The target is a YolD-like family protein from Paenibacillus.

Target sequence: MTADLNLKYYDLPNYDEFALQELGESLEAAASSKRPTTLMVFKIGEVTGVIEKMDATTRKIHLQTEEQGLFKIPFLEIWSVEDPAS

Starting nanobody (VHH) sequence: DVQLVESGGGVVQPGGSLRLSCVASGYTFGLDLMGWYRQAPGKEREKVAHILSGGHTRYADSAKGRFTISRDESKNTVYLQMNSLRPEDTAAYYCRAYDFFRSSSYWGQGTLVTVSS

Structure prediction before any mutation:
Amino acid sequence: MTADLNLKYYDLPNYDEFALQELGESLEAAASSKRPTTLMVFKIGEVTGVIEKMDATTRKIHLQTEEQGLFKIPFLEIWSVEDPAS
Amino acid sequence: DVQLVESGGGVVQPGGSLRLSCVASGYTFGLDLMGWYRQAPGKEREKVAHILSGGHTRYADSAKGRFTISRDESKNTVYLQMNSLRPEDTAAYYCRAYDFFRSSSYWGQGTLVTVSS
């Protein structure tokens, strides 16, 4: 059920404002693409799916995977967004 | 919208301490980063410290070891504890907040800190 833990993602990201703006732009681009996107997430490691929603009320990103169901990921737990393949 | 109100500034002797507060009001649901900047007369505004809603902090080199930022989520308040104050810490101190999902940032009106003998 849980993706393999990647020990380098054991700590929470420590974002500044510029890095938060870049994260937001990457997530919005990935969501608009509607292609499978890989997120690197605190304690989970890599998870891949389609971003269905950026939920401002819960502060979470909804990632629909093929085999592991829907993940609702707090945006501050995301270390990076792998660009979608063309 | 969001309003930020700073307090706790004043006149203090070198080596003294002050605790600044910043209370957020209005649409405070998504203030994901809060922090402090300062501006001395004739100088550029510079970052002092920030804290994320998850608790992570960052400090400017000039603040490390002397200042501590903290946040009380239940009161929508961020604090800056300033110890071992020096004359060069004299500045107007401004609260800042950032809302990730609205891509919006906010500033307070500032509170004056004067460190003088």
């Amino acid at each position: 059920m849980t993706a393999d833990l990647n020990l380098k993602y054991y700590d929470l990201p420590n974002y500044d404002e510029f890095a938060l703006q870049e994260l937001g732009e990457s997530l919005e681009a990935a969501a608009s693409s509607k292609r499978p996107t890989t997120l690197m997430v605190f304690k989970i490691g890599e998870v891949t799916g389609v971003i269905e929603k950026m939920d401002a009320t819960t502060r979470k990103i909804h990632l629909q995977t093929e085999e592991q169901g829907l993940f609702k990921i707090p945006f501050l737990e995301i270390w990076s967004v792998e660009d979608p393949a063309s | 919208d969001v309003q930020l109100v700073e307090s706790g500034g004043g006149v203090v002797q070198p080596g003294g301490s002050l605790r600044l507060s910043c209370v957020a009001s209005g649409y405070t649901f998504g203030l994901d980063l809060m922090g402090w900047y300062r501006q001395a007369p004739g100088k550029e505004r510079e970052k002092v410290a920030h804290i994320l809603s998850g608790g992570h902090t960052r400090y400017a080199d000039s603040a490390k070891g002397r200042f501590t930022i903290s946040r009380d989520e239940s009161k929508n308040t961020v604090y800056l504890q300033m110890n071992s104050l020096r004359p060069e810490d004299t500045a107007a101190y401004y609260c800042r907040a950032y809302d990730f999902f609205r891509s919006s940032s906010y500033w307070g009106q500032g509170t004056l800190v004067t460190v003088s003998s």

All structures here are computed, so every effect on binding is a prediction rather than a measurement.

The first mutant is F101L, and its predicted affinity decreases sharply from that of the starting design. In the binder's CDR3 loop, F101 lies against target residues M54, D55, A56, R59, I61 and F75. With leucine there, the complex cannot be modelled with confidence, which leaves no new contacts to inspect. Leucine is hydrophobic too, but it lacks the reach and flat face of a phenyl ring, and this patch probably needs them.

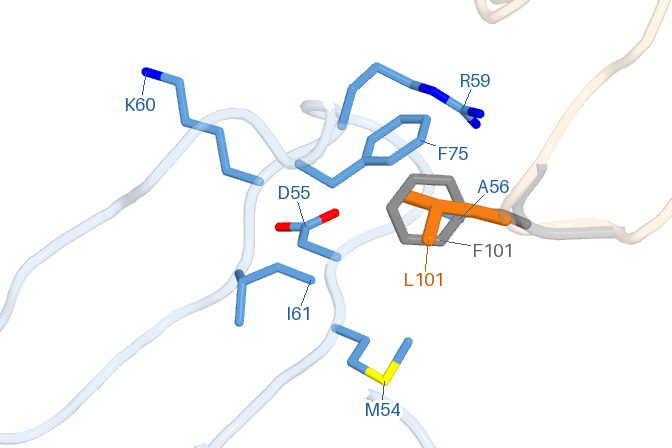
F101L among target M54, A56, R59, I61 and F75, with the old side chain in gray, the new one in orange and target residues in blue. Throughout, dashed lines are the polar contacts of just the one model drawn; the text counts only contacts that most of the models share.

F100L, one position earlier in CDR3, also brings a large predicted loss. The original ring rests on a target helix at L20, L23, G24 and L27, and meets target F75 as well. This is a nonpolar surface, where glycine's lack of a side chain can let a ring come close. The mutant has no reliable placement on the target, so hydrophobic character alone seems insufficient here.

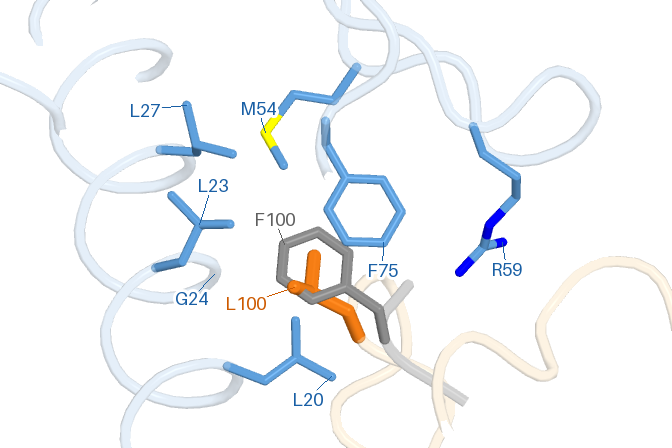
F100L beside target L20, L23, G24, L27 and F75.

For F29L/D99E, the predicted effect is strongly negative. In the starting design, CDR1 residue F29 leans on target T57, while D99 in CDR3 forms a salt bridge with target R59. Glutamate keeps the negative charge but holds it one carbon farther out, which could spoil the geometry of that pair. With two mutations and no trustworthy model of the complex, however, neither can be singled out.

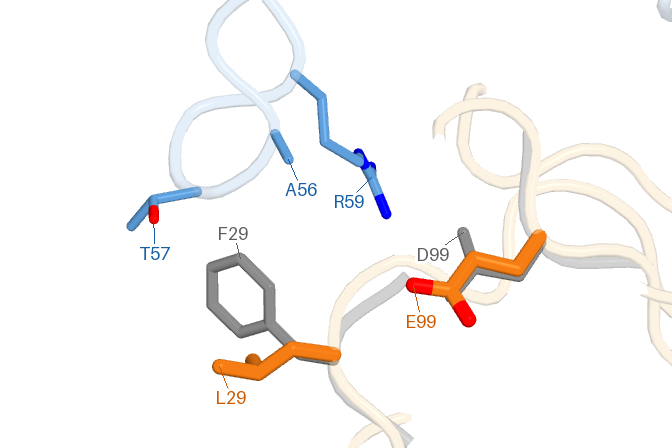
F29L/D99E near target A56, T57 and R59.

D99T/F101L lowers predicted affinity by a wide margin, and its bound arrangement is unresolved. Threonine cannot supply the charge that paired with target R59, and leucine again replaces the ring that lay against target M54, I61 and F75. Since F101L causes a large predicted loss alone, this mutant says little about threonine at position 99.

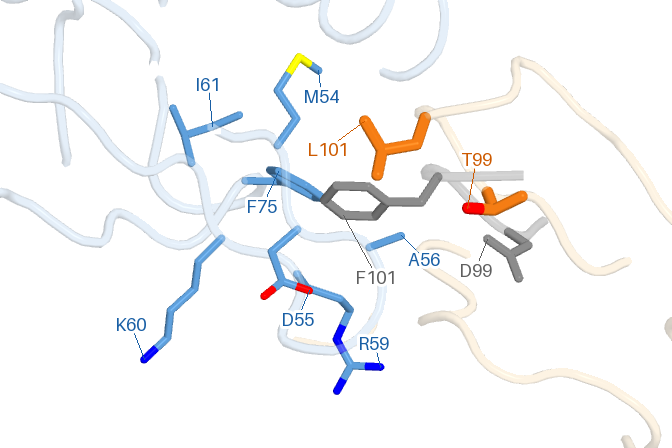
D99T/F101L with target M54, D55, A56, R59, I61 and F75.

With Y98R/F100L, predicted affinity decreases steeply. The binder's Y98, in CDR3, normally lies along target helix residues E17, L20 and Q21. An arginine might in principle pair with E17, but it gives up the aromatic surface over L20, and no dependable complex emerges. F100L could account for the result by itself, so the arginine's effect remains unknown.

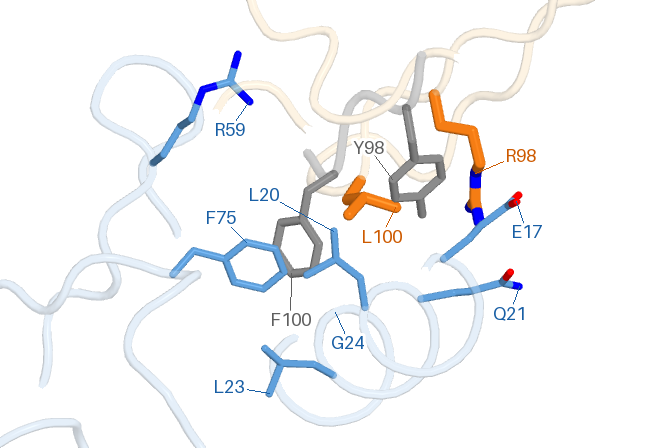
Y98R/F100L alongside target E17, L20, Q21, G24 and F75.

F29L/D99N leaves predicted affinity about unchanged. L29 only grazes target T57 and R59, and the neutral N99 makes a hydrogen bond to R59 where aspartate made a salt bridge. Elsewhere, the backbone of binder G30 loses its hydrogen bond to R59, while binder H50 gains one to target N14. Asparagine is nearly the same shape as aspartate, so comparison with F29L/D99E suggests that length matters more than charge at position 99. The starting design remains the running best.

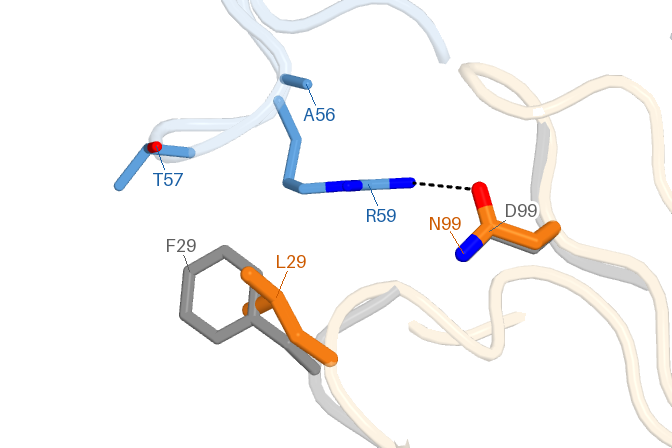
F29L/D99N near target A56, T57 and R59.

The predicted effect of F29T/L33D is negative. In CDR1, L33 sits against target D16, E17 and L20, whereas D33 barely reaches L20. T29 gives up the packing on target T57 and just brushes R59. Binder Y37 gains a hydrogen bond to target E17, but binder R58 loses its salt bridge to D16, Y98 its packing on E17, and G30 its backbone bond to R59. Putting a carboxylate beside two acidic target residues is a plausible cause, although the change at position 29 may contribute.

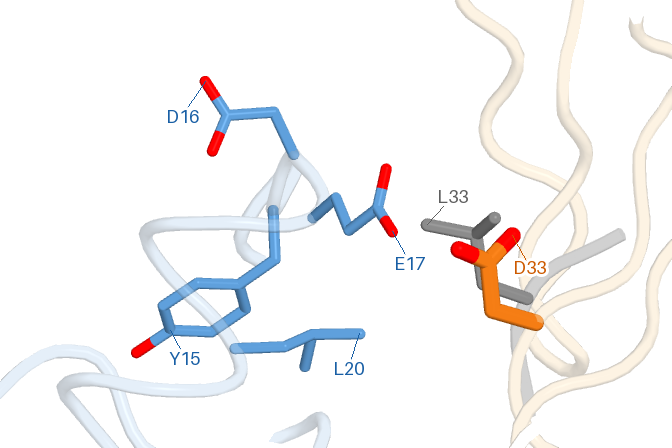
L33D facing target Y15, D16, E17 and L20.

S105A produces a predicted gain and becomes the running best. This CDR3 position is at the margin of the interface, making only glancing contact with target E17 as either serine or alanine. The new interaction appears elsewhere, as binder R58 settles against target N14. Removing the hydroxyl may subtly alter how the loop sits, but the local contacts do not explain the gain.

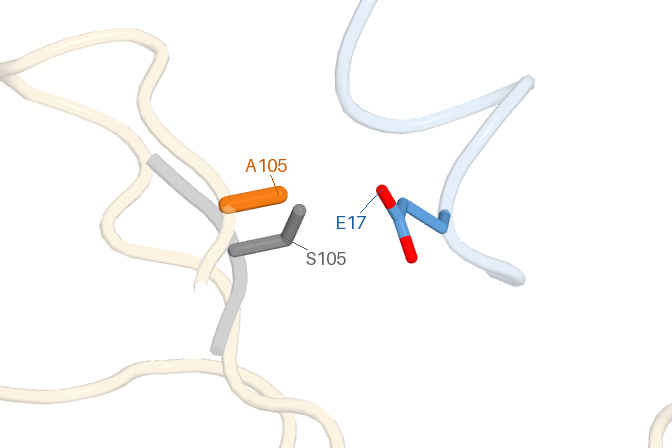
S105A next to target E17.

On the S105A background, F101L gives a large predicted loss. The phenylalanine was still spanning the target patch around M54, R59, I61 and F75, and with leucine the binder again finds no convincing position. Whatever A105 contributes, it does not make up for the missing ring.

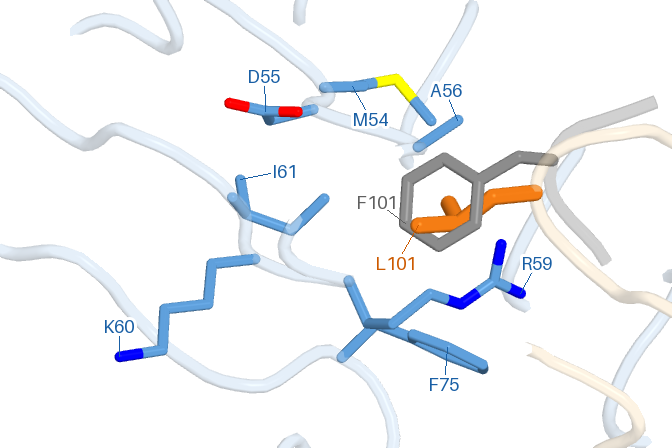
F101L with target M54, D55, A56, R59, I61 and F75.

F29L/F100V has an essentially neutral predicted effect and is not kept. L29 trades packing on target A56 and T57 for light contact with T57 and R59. V100 holds on to target L20 and F75 but no longer reaches L23, G24 or L27, and neighbouring F101 loses target I61. New contacts in CDR2 may offset this: binder H56 forms a hydrogen bond to the backbone of target L12, and binder R58 packs against target D16.

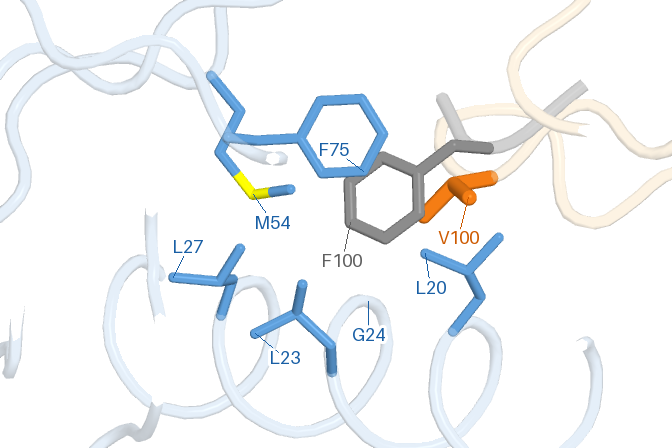
F100V beside target L20, L23, G24, L27 and F75.

F100V alone likewise makes little difference to predicted affinity, so the running best keeps F100. Valine again contacts just target L20 and F75, while binder F101 loses I61 and binder R58 gains packing on D16. The backbone of binder F29 also picks up a hydrogen bond to target R59. Because the larger leucine fared so much worse on the starting design, size alone cannot explain this position. Perhaps compact, beta-branched valine fits where leucine's more distant branch sits awkwardly.

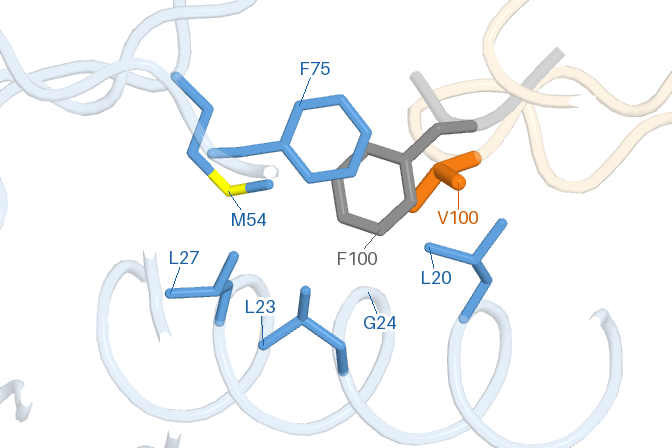
F100V with target L20, L23, G24, L27, M54 and F75.

Predicted affinity falls greatly with D32P. The aspartate, in CDR1, forms a salt bridge with target R59 and lies against target F75, both of which also touch binder F101. Proline removes the charge, lacks a backbone NH and restricts the loop's shape. Any of these could matter, and the modelled complex is too uncertain to distinguish them.

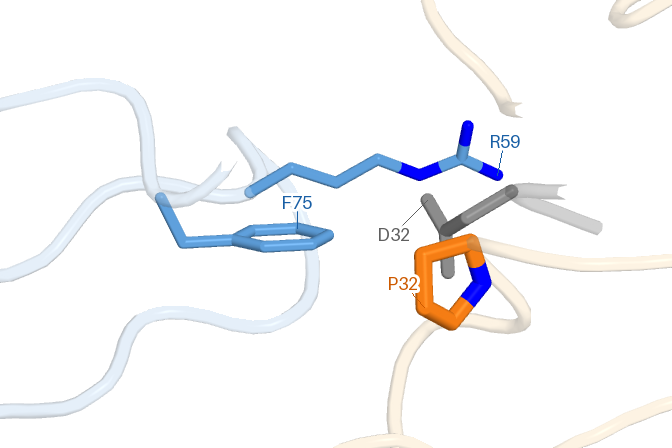
D32P near target R59 and F75.

Y98K/F100W carries a heavy predicted loss and yields no reliable bound structure. A flexible lysine replaces the ring that covered target E17, L20 and Q21, while a bulkier tryptophan must fit where F100 met the helix around target G24. Lost packing at the first site and crowding at the second are both reasonable guesses, but their effects cannot be separated.

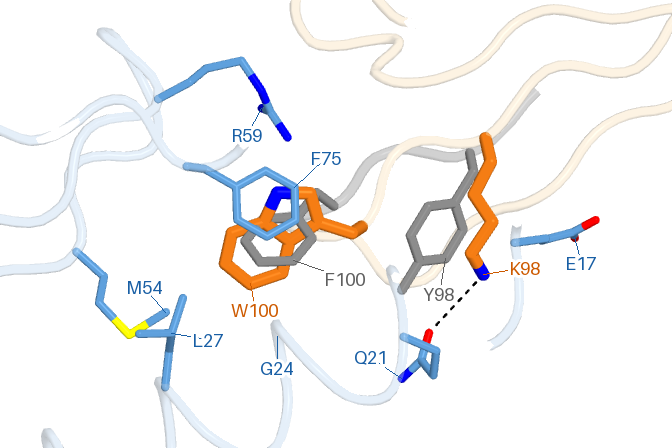
Y98K/F100W with target E17, Q21, G24, L27 and F75.

D32E has a strongly negative predicted effect. Glutamate preserves both the salt bridge to target R59 and the packing on target F75. The losses are nearby: binder D99 no longer pairs with R59, and binder F101 comes away from target I61. Similar losses were tolerated separately in earlier mutants, so neither is a full explanation. The longer side chain may disturb the whole cluster around R59, even while keeping its own partners.

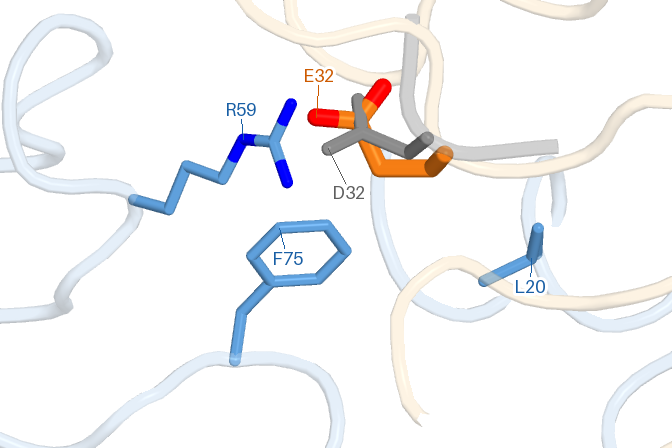
D32E with target L20, R59 and F75.

With H56V/S104T, predicted affinity increases, and both mutations join S105A in the running best. In CDR2, H56 was resting on target N14, whereas V56 contacts both L12 and N14 in that target loop. Binder H50 also gains a hydrogen bond to N14. Position 104, in CDR3, makes no consistent target contact before or after. A small hydrophobic side chain suits a neighbour like L12, which makes valine the more visible explanation, but an indirect contribution from T104 cannot be excluded.

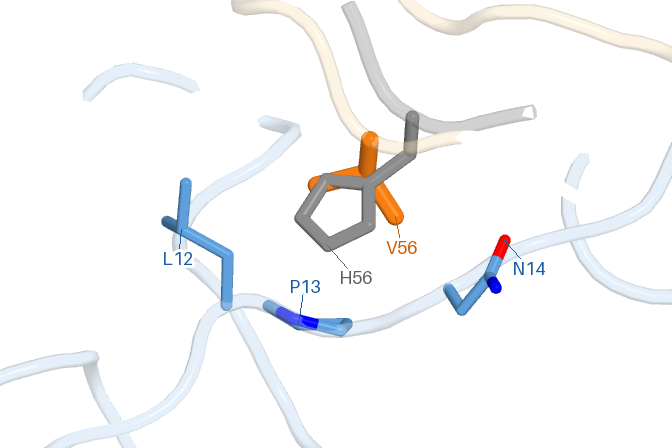
H56V against target L12, P13 and N14.

Made in this new running best, F101L decreases predicted affinity markedly. This time the modelled complex shows what changes. L101 retains target A56, R59 and F75 but loses M54, D55 and I61. Leucine therefore covers only part of the patch, which supports the inference that the full ring is needed to fill it.

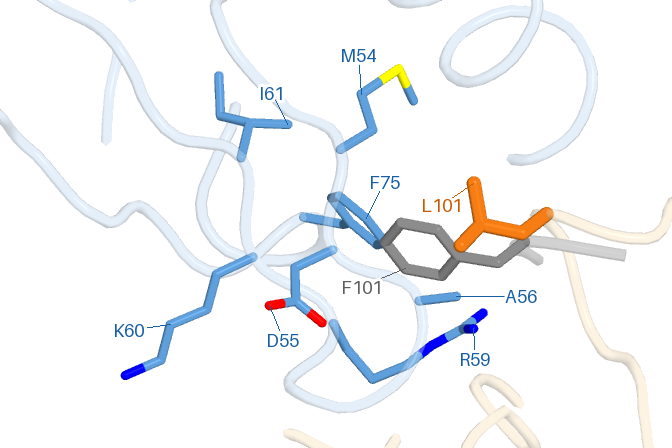
F101L amid target M54, D55, A56, R59, I61 and F75.

L52W/S53N results in a large predicted loss. In CDR2, L52 nestles against target N14, Y15 and L76, while S53 only skims L76. Tryptophan may be too bulky for the space between the target loop and L76. That remains conjecture, since the mutant cannot be placed confidently and the asparagine is not tested separately.

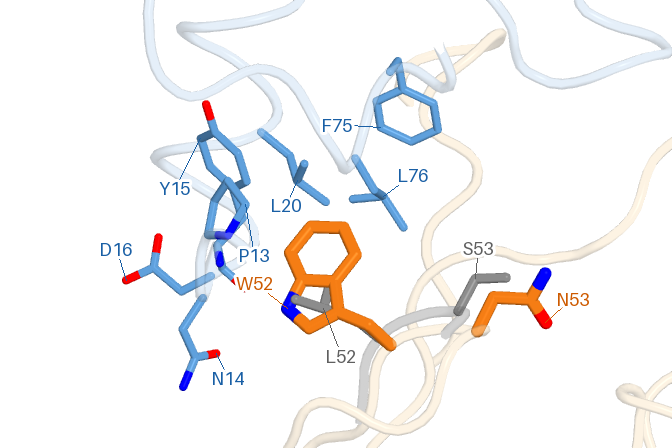
L52W/S53N laid onto the earlier design's pose, near target N14, Y15, D16 and L76.

The predicted effect of G54N is positive, and the mutation is added to the running best. Glycine at this CDR2 position has no lasting contact with the target, but asparagine reaches across to lie against target L76. Although asparagine is polar, the contact it makes here is a packing one. The added surface plausibly outweighs the accompanying loss of contact between binder L33 and target E17.

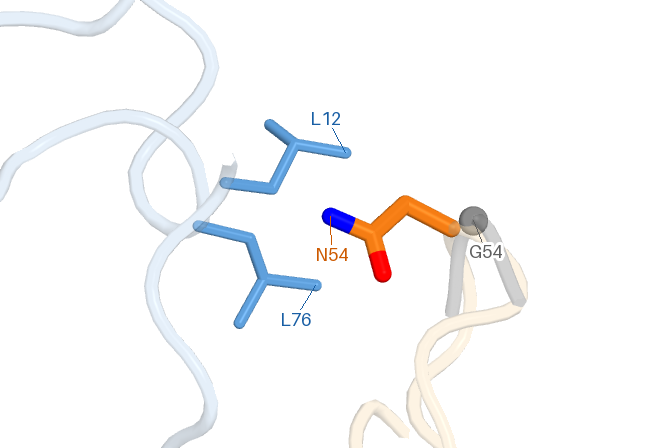
G54N with target L12 and L76.

F100Y sends predicted affinity sharply down and is not kept. Tyrosine stays on target G24 and F75 but loses the phenylalanine's contacts with L20 and L23. The disturbance spreads: binder H50 loses its hydrogen bond to target N14, L52 leaves target L76, and Y98 leaves target Q21. The only chemical addition is a hydroxyl, which is probably hard to accommodate on this nonpolar surface and may shift the binder as a whole.

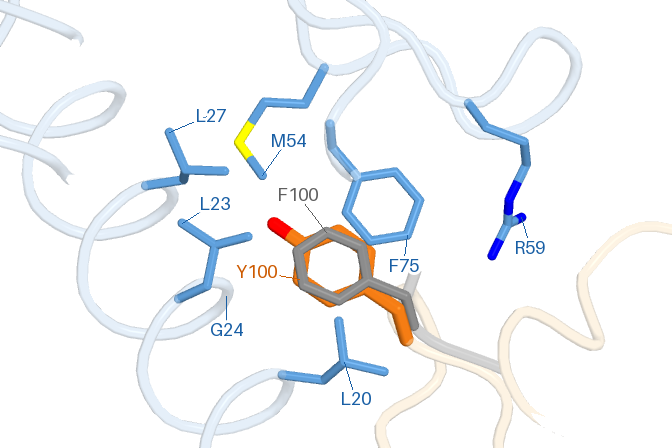
F100Y beside target L20, L23, G24, L27 and F75.

The best design overall is G54N/H56V/S104T/S105A, with a large predicted gain over the start and a confidently modelled interface.

Final sequence: DVQLVESGGGVVQPGGSLRLSCVASGYTFGLDLMGWYRQAPGKEREKVAHILSNGVTRYADSAKGRFTISRDESKNTVYLQMNSLRPEDTAAYYCRAYDFFRSTAYWGQGTLVTVSS

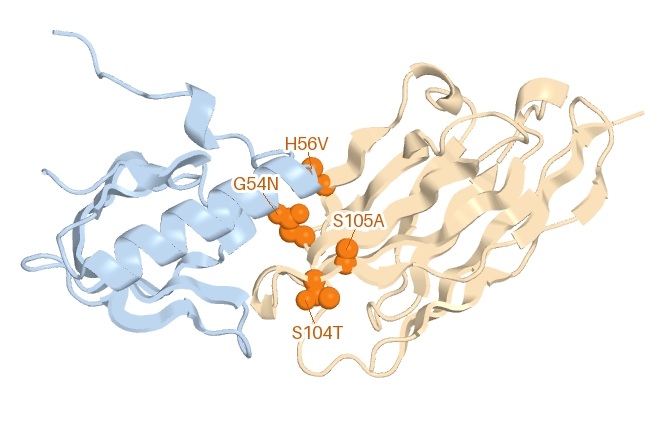
The whole final complex, with the target in pale blue, the binder in pale orange and the side chains of G54N/H56V/S104T/S105A as orange spheres.

The predictions favor a binder built around the aromatic residues of CDR3. Position 101 wants phenylalanine to cover target M54, I61, F75 and their neighbours, and leucine falls far short in every background tried. Position 100 wants a nonpolar side chain of suitable shape against target L20 and F75: phenylalanine or valine serves, while leucine and tyrosine are best avoided. Binder Y98 and L33 also cover target L20, and binder R96 pairs with target E17. Basic residues at 98, tryptophan at 100 and aspartate at 33 all deserve caution, though each was tested only in a double mutant.

Around target R59, the predictions favor short polar side chains, with aspartate at binder position 32 and aspartate or asparagine at 99. Avoid glutamate or proline at 32, and probably glutamate at 99, since keeping the charge does not guarantee keeping the fit.

In CDR2, binder H50, T57 and R58 hold the target's N14 to D16 loop through hydrogen bonds and a salt bridge, while L52 packs against target Y15 and L76 and is safer left as leucine. The predicted gains come with modest changes around this core: an asparagine at 54 that reaches target L76, a valine at 56 against target L12 (introduced together with T104), and an alanine at 105.